Client: The target is UPF0102 protein IAD51_02480 from Candidatus Limadaptatus, and the binder is an antibody Fv with a heavy chain (HC) and a light chain (LC). Where does the antibody sit?

Target sequence: MNRRAAGYIAEELAARRLEKDGYRILARNEKCAGVEVDIIAAEGGDLVFAEVKASSSEFASPAEHITREQRRRYVRAAKAYVQAHSLFGVNVRFDAVEVRDGAVTVIRGAFDAEG
Starting antibody, VH and VL: VH: QVQLVESGGGVVQPGRSLRLSCAASGFTFSSYAMHWVRQTTGKGLEWVAIISSNGGNKYYADSVKGRLTISRDNSKNTLYLQMNSLRVEDTALYYCARAIKIDIFDRGIFDIWGQGTMVTVSS VL: DIQMTQSPSTLSASVGDRVTITCRASQSISSWLAWYQQKPGKAPNLLIYKASTLQSGVPSRFSGSGSGTEFTLTISSLQPDDFATYYCQQLHKLWTFGQGTRVEIK

Co-folded model of the target and the binder:
């Protein structure tokens, strides 16, 4: 299995887990203001931007490695998506989905837009 | 029965402040985005501000940015509009309004309105 | 800002008449348009959203059509309860209202 197929499998596992948890997938690999967002979804009335992190390391949590620059990029993408789809005033949330050896962990509200 | 009741309007001089309140009943207030919309002489409608259902997102019309602040207390089913540095052009009947839901998202289409509270700003 | 222009500003009509009100957007808003009715001393009342979808409880004599920049509200047979002011509203980029159309007794 090549690395591109492995990355595709991780995103599929993440998407299936989110759907099982009650998320409605709106877009995948969507480019918003030059930023590619892994998964955009609706859950509980929230507009959710989810990053999928795959890891084979048992000693590090991929969600804990979401950098300040990644946060800024996702905030920029969220603003662009909201404007393009007339979703003004909708609650926005940023989630992380860790995929480790086929196991999926969803971290709701993994980061905020710095207040 | 679903109801919105505004209060806090009055006559004030330019530069002064007012706080408007909107009491909601008959529906799950915390599940809806809420708006303020005002109507001026000649019956023109102008959108003023929106707050998301959990209070996390707020947007304002350019004419009121930096002077008016929307907020909500979901535990009290109450929407607020803090109005600072009031100007004569802020004179209007102020409505609170509930946003309709389309495809699980709140949109700026207003299915429930209060009867309004009058704000008059004059010297 | 997207400006909404309604025409006519005032319309005189008799009970039973077919009434048409036009709303034009300064740029395309797709079908992101709503119509409201307002009677004197009352708050606005939602009639139509997404250009043509009738709100629950609104009589079938009301209909909406259009997309892009030109929209119409039609009342097929005017009733006494329909003498009011009508507003269009775009929701493509934030929210703006038309100036209103007052429908009065001829």
């Amino acid at each position: 299995m090549n690395r591109r197929a492995a990355g595709y499998i991780a995103e599929e596992l993440a998407a299936r887990r989110l759907e099982k948890d009650g998320y409605r997938i709106l877009a995948r690999n969507e480019k918003c203001a030059g930023v590619e967002v892994d998964i955009i979804a609706a859950e509980g009335g929230d507009l959710v931007f989810a990053e999928v992190k795959a890891s084979s390391s048992e000693f590090a949590s991929p969600a804990e490695h979401i950098t300040r620059e990644q946060r800024r990029r996702y905030v920029r993408a969220a603003k662009a998506y909201v404007q393009a789809h007339s979703l003004f005033g909708v609650n926005v949330r940023f989630d992380a989905v860790e995929v480790r050896d086929g196991a999926v962990t969803v971290i709701r509200g993994a980061f905020d837009a710095e207040g | 029965q679903v109801q919105l009741v505004e209060s806090g309007g009055g006559v004030v001089q330019p530069g002064r402040s007012l706080r408007l309140s909107c009491a909601a009943s008959g529906f799950t207030f915390s599940s809806y985005a809420m708006h303020w919309v005002r109507q001026t002489t000649g019956k023109g409608l102008e959108w003023v501000a929106i707050i998301s259902s959990n209070g996390g997102n707020k947007y304002y019309a350019d004419s009121v940015k930096g002077r008016l602040t929307i907020s909500r207390d979901n535990s009290k089913n109450t929407l607020y509009l803090q109005m600072n540095s009031l100007r004569v052009e802020d004179t209007a009947l102020y409505y609170c309004a509930r946003a309709i839901k389309i495809d699980i998202f709140d949109r700026g289409i207003f299915d429930i309105w209060g009867q309004g509270t009058m704000v008059t700003v004059s010297s | 800002d997207i400006q909404m222009t309604q025409s006519p500003s005032t319309l005189s009509a008799s009970v039973g008449d077919r009434v048409t009100i036009t709303c034009r957007a300064s740029q395309s808003i797709s079908s992101w348009l709503a119509w409201y009715q307002q009677k004197p001393g009352k708050a606005p009342n939602l009639l139509i959203y997404k250009a043509s979808t009738l709100q629950s409880g609104v009589p079938s004599r009301f209909s909406g059509s259009g997309s892009g920049t030109e929209f119409t509200l039609t009342i097929s047979s005017l009733q006494p309860d329909d003498f009011a002011t009508y507003y269009c509203q775009q929701l493509h980029k934030l929210w703006t209202f038309g100036q209103g159309t007052r429908v009065e007794i001829k």

Consultant: Mostly on a loop running from target Ser86 to Asn91, plus the end of the helix before it and neighbouring strands. Target Leu26, Ala42, Leu47, Leu87 and Val90 form a nonpolar patch. Phe88 offers an aromatic face, Gly89 leaves little side chain to grip, and Asn91 is polar. In the starting model, HC Phe105 covers the nonpolar patch, CDR-H2 follows the loop from Phe88 to Asn91, and LC Leu94 and Trp95 lie against Phe88. Residues are numbered sequentially along each chain. Structures and binding effects alike are computed estimates, and only experiments could confirm them.

Client: Start in CDR-H2, with phenylalanine in place of HC Ile50. What does the isoleucine do?

Consultant: It packs against target Gly89. The mutation is inferior by the score, so the starting antibody remains the incumbent. The phenylalanine has no reliably modelled position, so its contacts are unknown. A likely reason is size: an aromatic ring may be too bulky here.

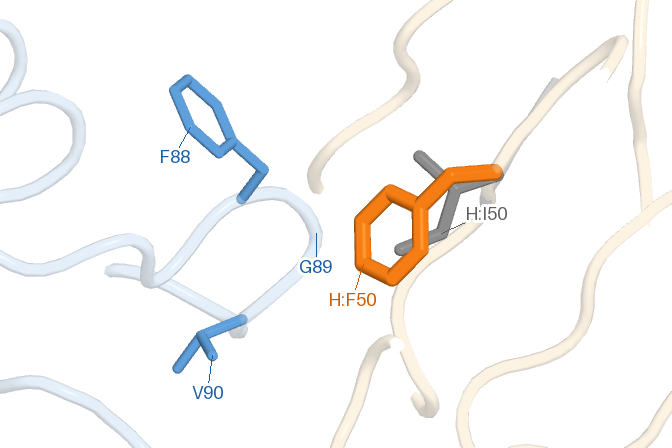
Phenylalanine in place of HC Ile50, laid onto the earlier design's pose near target Phe88, Gly89 and Val90, with the old side chain gray, the new one orange and the target blue. These views use one predicted model apiece and draw its polar contacts as dashes; the text counts only contacts that most of the models share.

Client: Two mutations together in the same loop: asparagine in place of HC Ser53 and glycine in place of HC Tyr59?

Consultant: Ser53 hydrogen-bonds to target Asn91, while Tyr59 packs on Phe88. The pair is predicted to diminish binding, and neither mutation is kept. The model doesn't place either new residue with confidence. Glycine does remove an aromatic side chain that faced Phe88, which may contribute, but the two effects can't be separated.

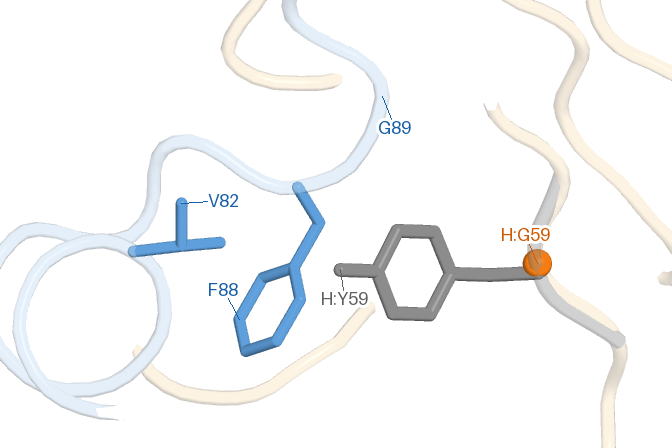
Glycine in place of HC Tyr59, laid onto the earlier design's pose near target Val82, Phe88 and Gly89.

Client: What about leucine in place of HC Asn54, with tyrosine in place of LC His92 in CDR-L3?

Consultant: Asn54 packs on target Asn91 and hydrogen-bonds to it through its own backbone. His92 also uses its backbone, to reach Ser86. By the score this design is inferior, and the incumbent stands. Neither replacement has a trustworthy position. Leucine may suit polar Asn91 poorly, though the tyrosine could equally be at fault.

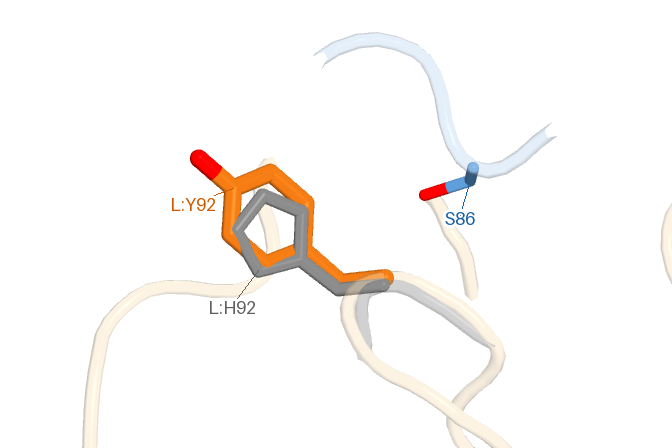
Tyrosine in place of LC His92, laid onto the earlier design's pose near target Ser86.

Client: Further along CDR-H2, glutamine in place of HC Gly56 and histidine in place of HC Asn57?

Consultant: Gly56 has no steady contact with the target. The side chain of Asn57 hydrogen-bonds to the backbone of target Val90. Together the mutations are predicted to diminish binding, so both are dropped. The new contacts can't be read reliably, and nothing in the model explains the result or says which change matters more.

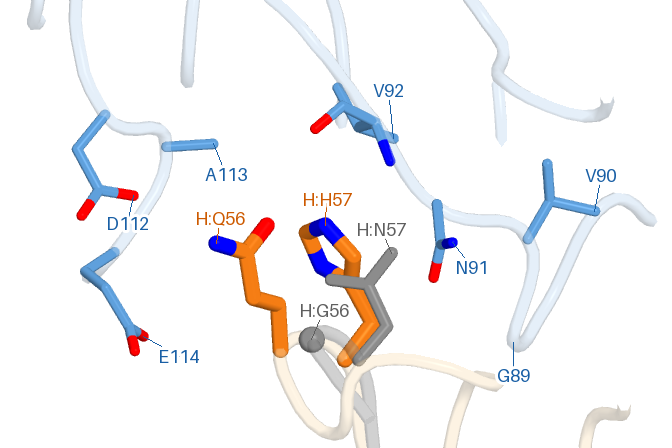
Histidine in place of HC Asn57 and glutamine in place of HC Gly56, with target residues including Gly89, Val90, Asn91 and Val92.

Client: Now CDR-H3: histidine in place of HC Arg107?

Consultant: The arginine side chain hydrogen-bonds to the backbone of target His85 and Ser86. Its replacement is superior by the score and becomes the incumbent. His107 hydrogen-bonds to the backbone of Gly89 and packs on it. The whole pose shifts: HC Ile50 reaches Phe88, and HC Asp103 forms a salt bridge with target Arg24, while HC Phe105 gives up Ala42 and Leu47. The new pairing of opposite charges probably helps.

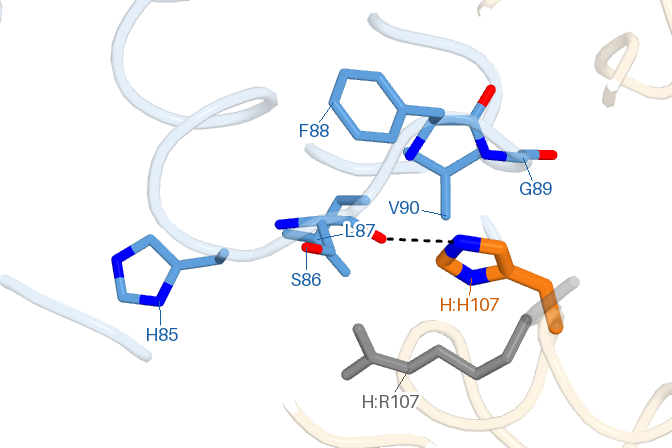
Histidine in place of HC Arg107, with target His85, Ser86, Leu87, Phe88, Gly89 and Val90.

Client: Building on that, methionine in place of HC Phe110 and tyrosine in place of LC Lys93?

Consultant: Phe110, in CDR-H3, makes no steady target contact, and Lys93, in CDR-L3, only grazes Ser86. This design is predicted to boost binding, and both mutations are carried forward. Met110 still touches nothing steadily. Tyr93 hydrogen-bonds to target Gln83 and packs on Phe88, and HC Ser52 now also meets Val90 and Asn91. An aromatic residue beside Phe88 is a plausible source of the gain, but the pair was judged together.

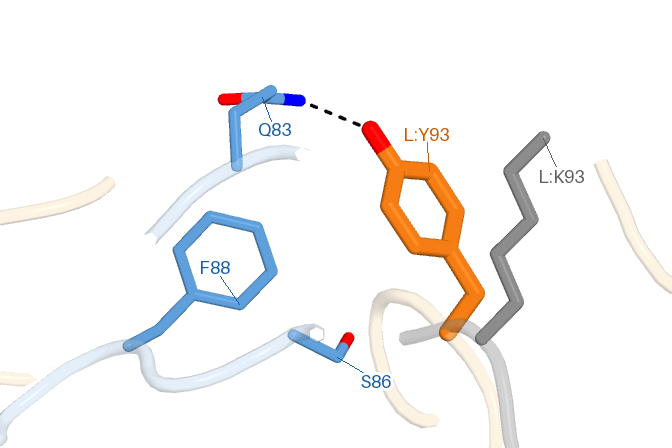
Tyrosine in place of LC Lys93, with target Gln83, Ser86 and Phe88.

Client: Suppose asparagine replaces HC Asp103 and phenylalanine replaces HC Ile104?

Consultant: Asp103 holds the salt bridge with target Arg24. Ile104 packs among Ala42, Gly45, Leu87 and Val90. The double mutation is far inferior by the score, and the incumbent is unchanged. The modelled positions of the new residues are too uncertain to interpret. Asparagine lacks the charge that pairs with Arg24, which may matter, but the larger side chain at 104 is an equally open suspect.

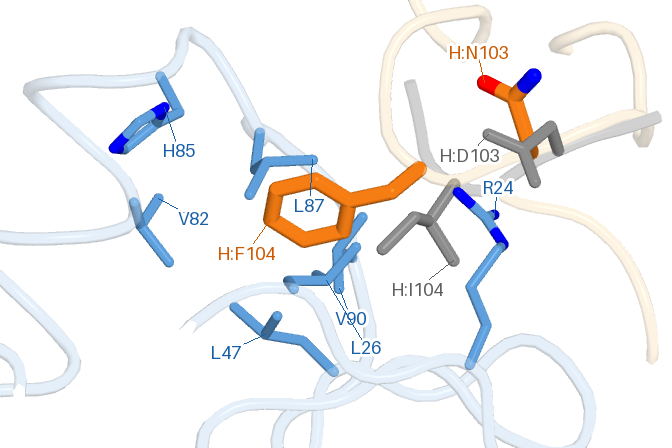
Phenylalanine in place of HC Ile104 and asparagine in place of HC Asp103, laid onto the earlier design's pose near target Arg24, Leu26, Leu47, Leu87 and Val90.

Client: In the light chain, isoleucine in place of LC Tyr93 and phenylalanine in place of LC Leu94?

Consultant: Tyr93 bonds to target Gln83 and packs on Phe88, which Leu94 also covers. The combination is predicted to diminish binding, so Tyr93 and Leu94 stay. Phe94 still packs on Phe88, but Ile93 makes only slight contact with Ser86. Losing the tyrosine's contacts is the likelier cause, though the two changes weren't separated.

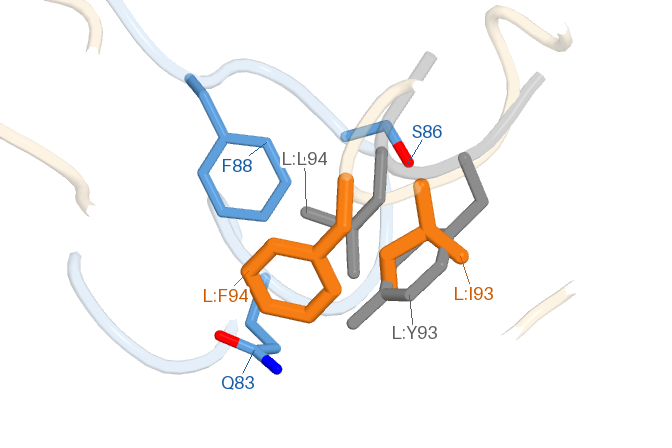
Isoleucine in place of LC Tyr93 and phenylalanine in place of LC Leu94, with target Gln83, Ser86 and Phe88.

Client: Could tryptophan go in place of both HC Ile50 and HC Ile104?

Consultant: Ile50 packs on target Phe88 and Gly89, and Ile104 sits in the nonpolar patch. With two tryptophans the design is far inferior by the score, and it is set aside. Neither has a dependable modelled position. Excess bulk is a reasonable explanation, but the fault can't be pinned on one site.

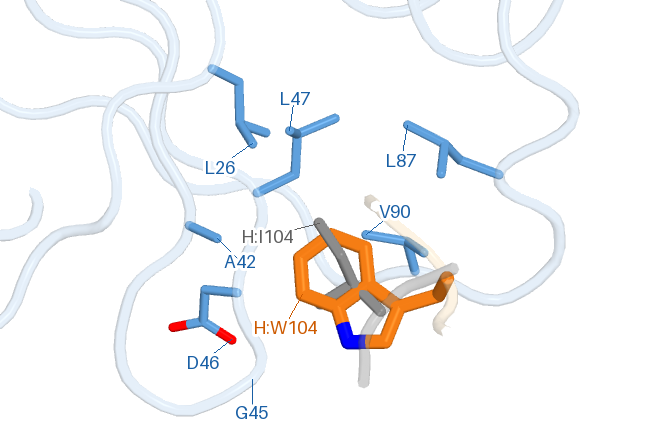
Tryptophan in place of HC Ile104, with target Leu26, Ala42, Gly45, Asp46, Leu47, Leu87 and Val90.

Client: What of asparagine in place of HC Ser52, with serine in place of LC Tyr93?

Consultant: Ser52 packs on target Gly89, Val90 and Asn91, and Tyr93 has the contacts already described. Predicted binding is about level with the incumbent, which is retained. Asn52 hydrogen-bonds to Asn91 and to the backbone of Val90, whereas Ser93 scarcely meets Ser86 and HC Asn54 loses its contacts with Asn91. Gains and losses may offset each other.

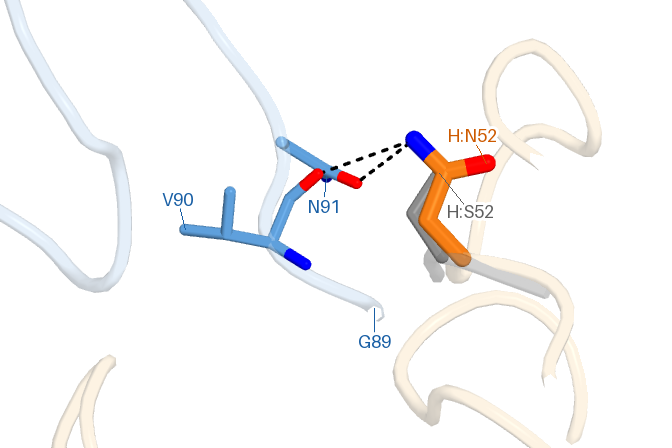
Asparagine in place of HC Ser52, with target Gly89, Val90 and Asn91.

Client: And asparagine in place of HC Phe105?

Consultant: Phe105 packs on target Leu26 and Leu87. Its loss is predicted to diminish binding by a large margin, so the phenylalanine stays. Asn105 makes only marginal contact with Leu87, the pose shifts, and HC Ser53 loses a backbone hydrogen bond to Asn91. A polar side chain is probably a poor substitute for an aromatic one against these leucines.

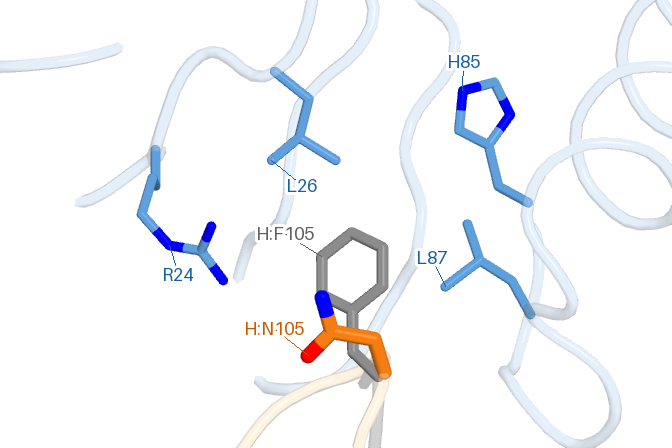
Asparagine in place of HC Phe105, with target Arg24, Leu26, His85 and Leu87.

Client: Back to position 57, this time with glutamine in place of HC Asn57 and nothing else changed?

Consultant: Asn57 still bonds through its side chain to the backbone of target Val90. The glutamine design is superior by the score and becomes the incumbent. Gln57 gives up that hydrogen bond and packs on Val92 instead. Its longer side chain probably makes that contact possible.

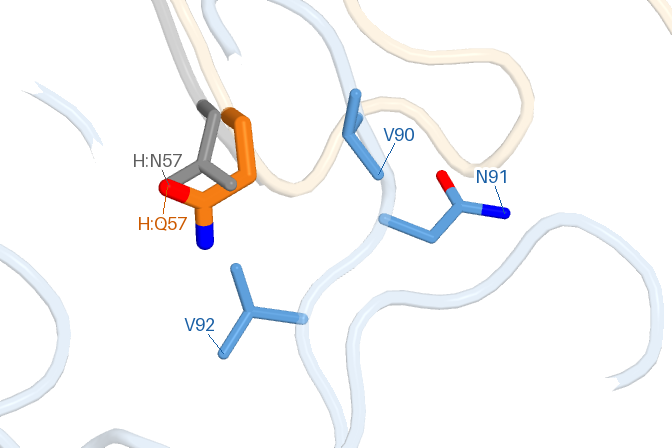
Glutamine in place of HC Asn57, with target Val90, Asn91 and Val92.

Client: With that kept, tyrosine in place of HC His107 and asparagine in place of LC Tyr93?

Consultant: His107 bonds through its side chain to the backbone of target Gly89 and packs on Val90, while Tyr93 packs on Phe88. This pair is predicted to diminish binding severely, and neither mutation is adopted. The model gives no clear placement for either residue. The larger ring at 107 may fit badly, but the loss of Tyr93 is confounded with it.

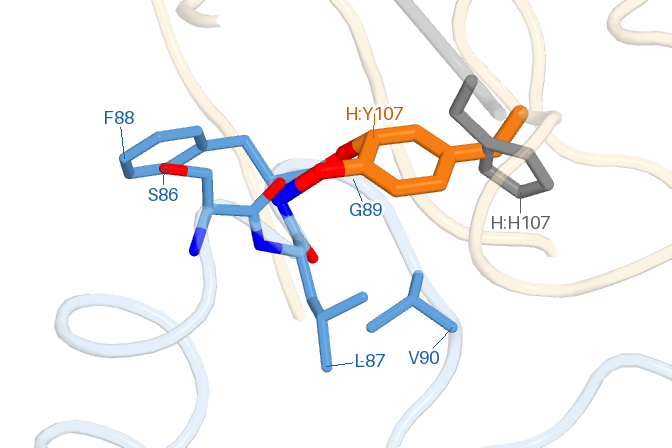
Tyrosine in place of HC His107, with target Ser86, Leu87, Phe88, Gly89 and Val90.

Client: Arginine in place of HC Ile104, alone?

Consultant: The isoleucine packs on target Ala42, Gly45, Leu87 and Val90. Arginine is far inferior by the score, and Ile104 is retained. Its own contacts can't be resolved, but a charged side chain is likely to be costly in such nonpolar surroundings.

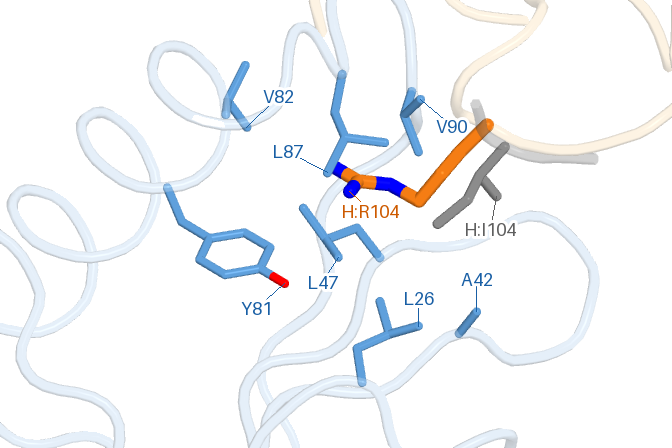
Arginine in place of HC Ile104, laid onto the earlier design's pose near target Leu26, Ala42, Leu47, Leu87 and Val90.

Client: Asparagine in place of LC Ser30, in CDR-L1?

Consultant: Ser30 makes no steady contact with the target. The mutation leaves predicted binding essentially unchanged, and the incumbent keeps its serine. Asn30 makes no steady contact either, which fits the neutral result.

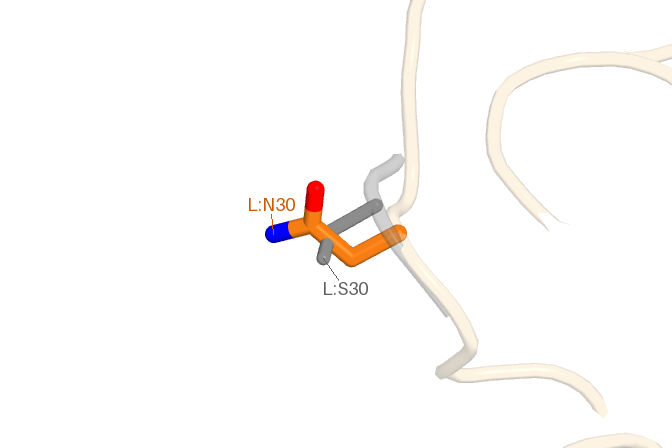
Asparagine in place of LC Ser30, with no target residue close enough to be drawn.

Client: And valine in place of HC Ile50?

Consultant: Ile50 packs on target Phe88 and Gly89. Valine is roughly equal by the score, so the incumbent stays as it is. Val50 keeps both contacts, probably because it is a similar, slightly smaller nonpolar side chain.

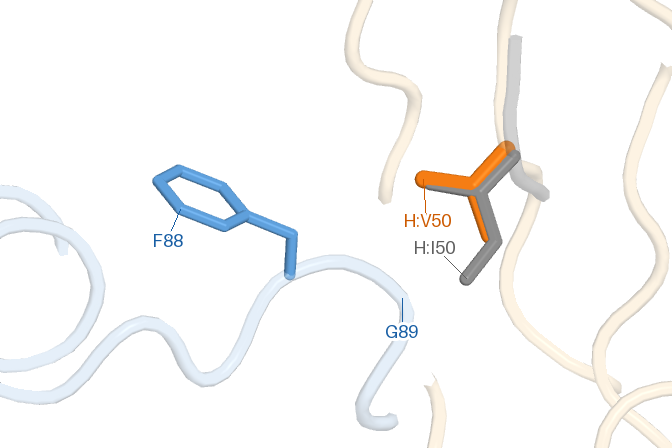
Valine in place of HC Ile50, with target Phe88 and Gly89.

Client: Which design comes out best overall?

Consultant: The one carrying HC His107, HC Met110, HC Gln57 and LC Tyr93. It is far superior to the starting antibody by the score, with moderate confidence in its modelled interface.

Best design, VH and VL: VH: QVQLVESGGGVVQPGRSLRLSCAASGFTFSSYAMHWVRQTTGKGLEWVAIISSNGGQKYYADSVKGRLTISRDNSKNTLYLQMNSLRVEDTALYYCARAIKIDIFDHGIMDIWGQGTMVTVSS VL: DIQMTQSPSTLSASVGDRVTITCRASQSISSWLAWYQQKPGKAPNLLIYKASTLQSGVPSRFSGSGSGTEFTLTISSLQPDDFATYYCQQLHYLWTFGQGTRVEIK

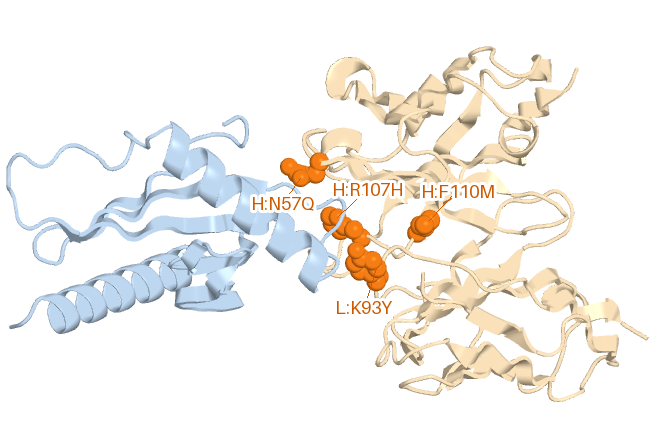
The whole final complex, with the target pale blue, the binder pale orange and the side chains that differ from the start shown as orange spheres.

Client: So what does this target want from a binder?

Consultant: The predictions favor a nonpolar centre in CDR-H3. Phe105 should stay aromatic, since asparagine there is far inferior. Ile104 should stay nonpolar: arginine fails alone, and phenylalanine and tryptophan fail in pairs, so added bulk is suspect but unproven. Asp103 is worth keeping for its salt bridge with target Arg24, although its removal was tested only alongside a change at 104. At 107, histidine is preferred to arginine, while tyrosine failed in company.

In CDR-H2, position 50 wants a modest nonpolar side chain: isoleucine and valine are equivalent, and phenylalanine is inferior. Position 57 favors glutamine, which packs on target Val92. Ser52, Ser53 and Asn54 line up along Asn91, and Tyr59 packs on Phe88. Retaining them is the cautious choice, since none was tested alone.

In the light chain, Tyr93, Leu94 and Trp95 gather around target Phe88. Tyr93 looks useful but not indispensable, because serine there, paired with HC Asn52, comes out level. His92 contributes through its backbone, so its side chain's importance remains unclear. The main things to avoid are polar or charged side chains in the nonpolar patch and large rings at HC position 50.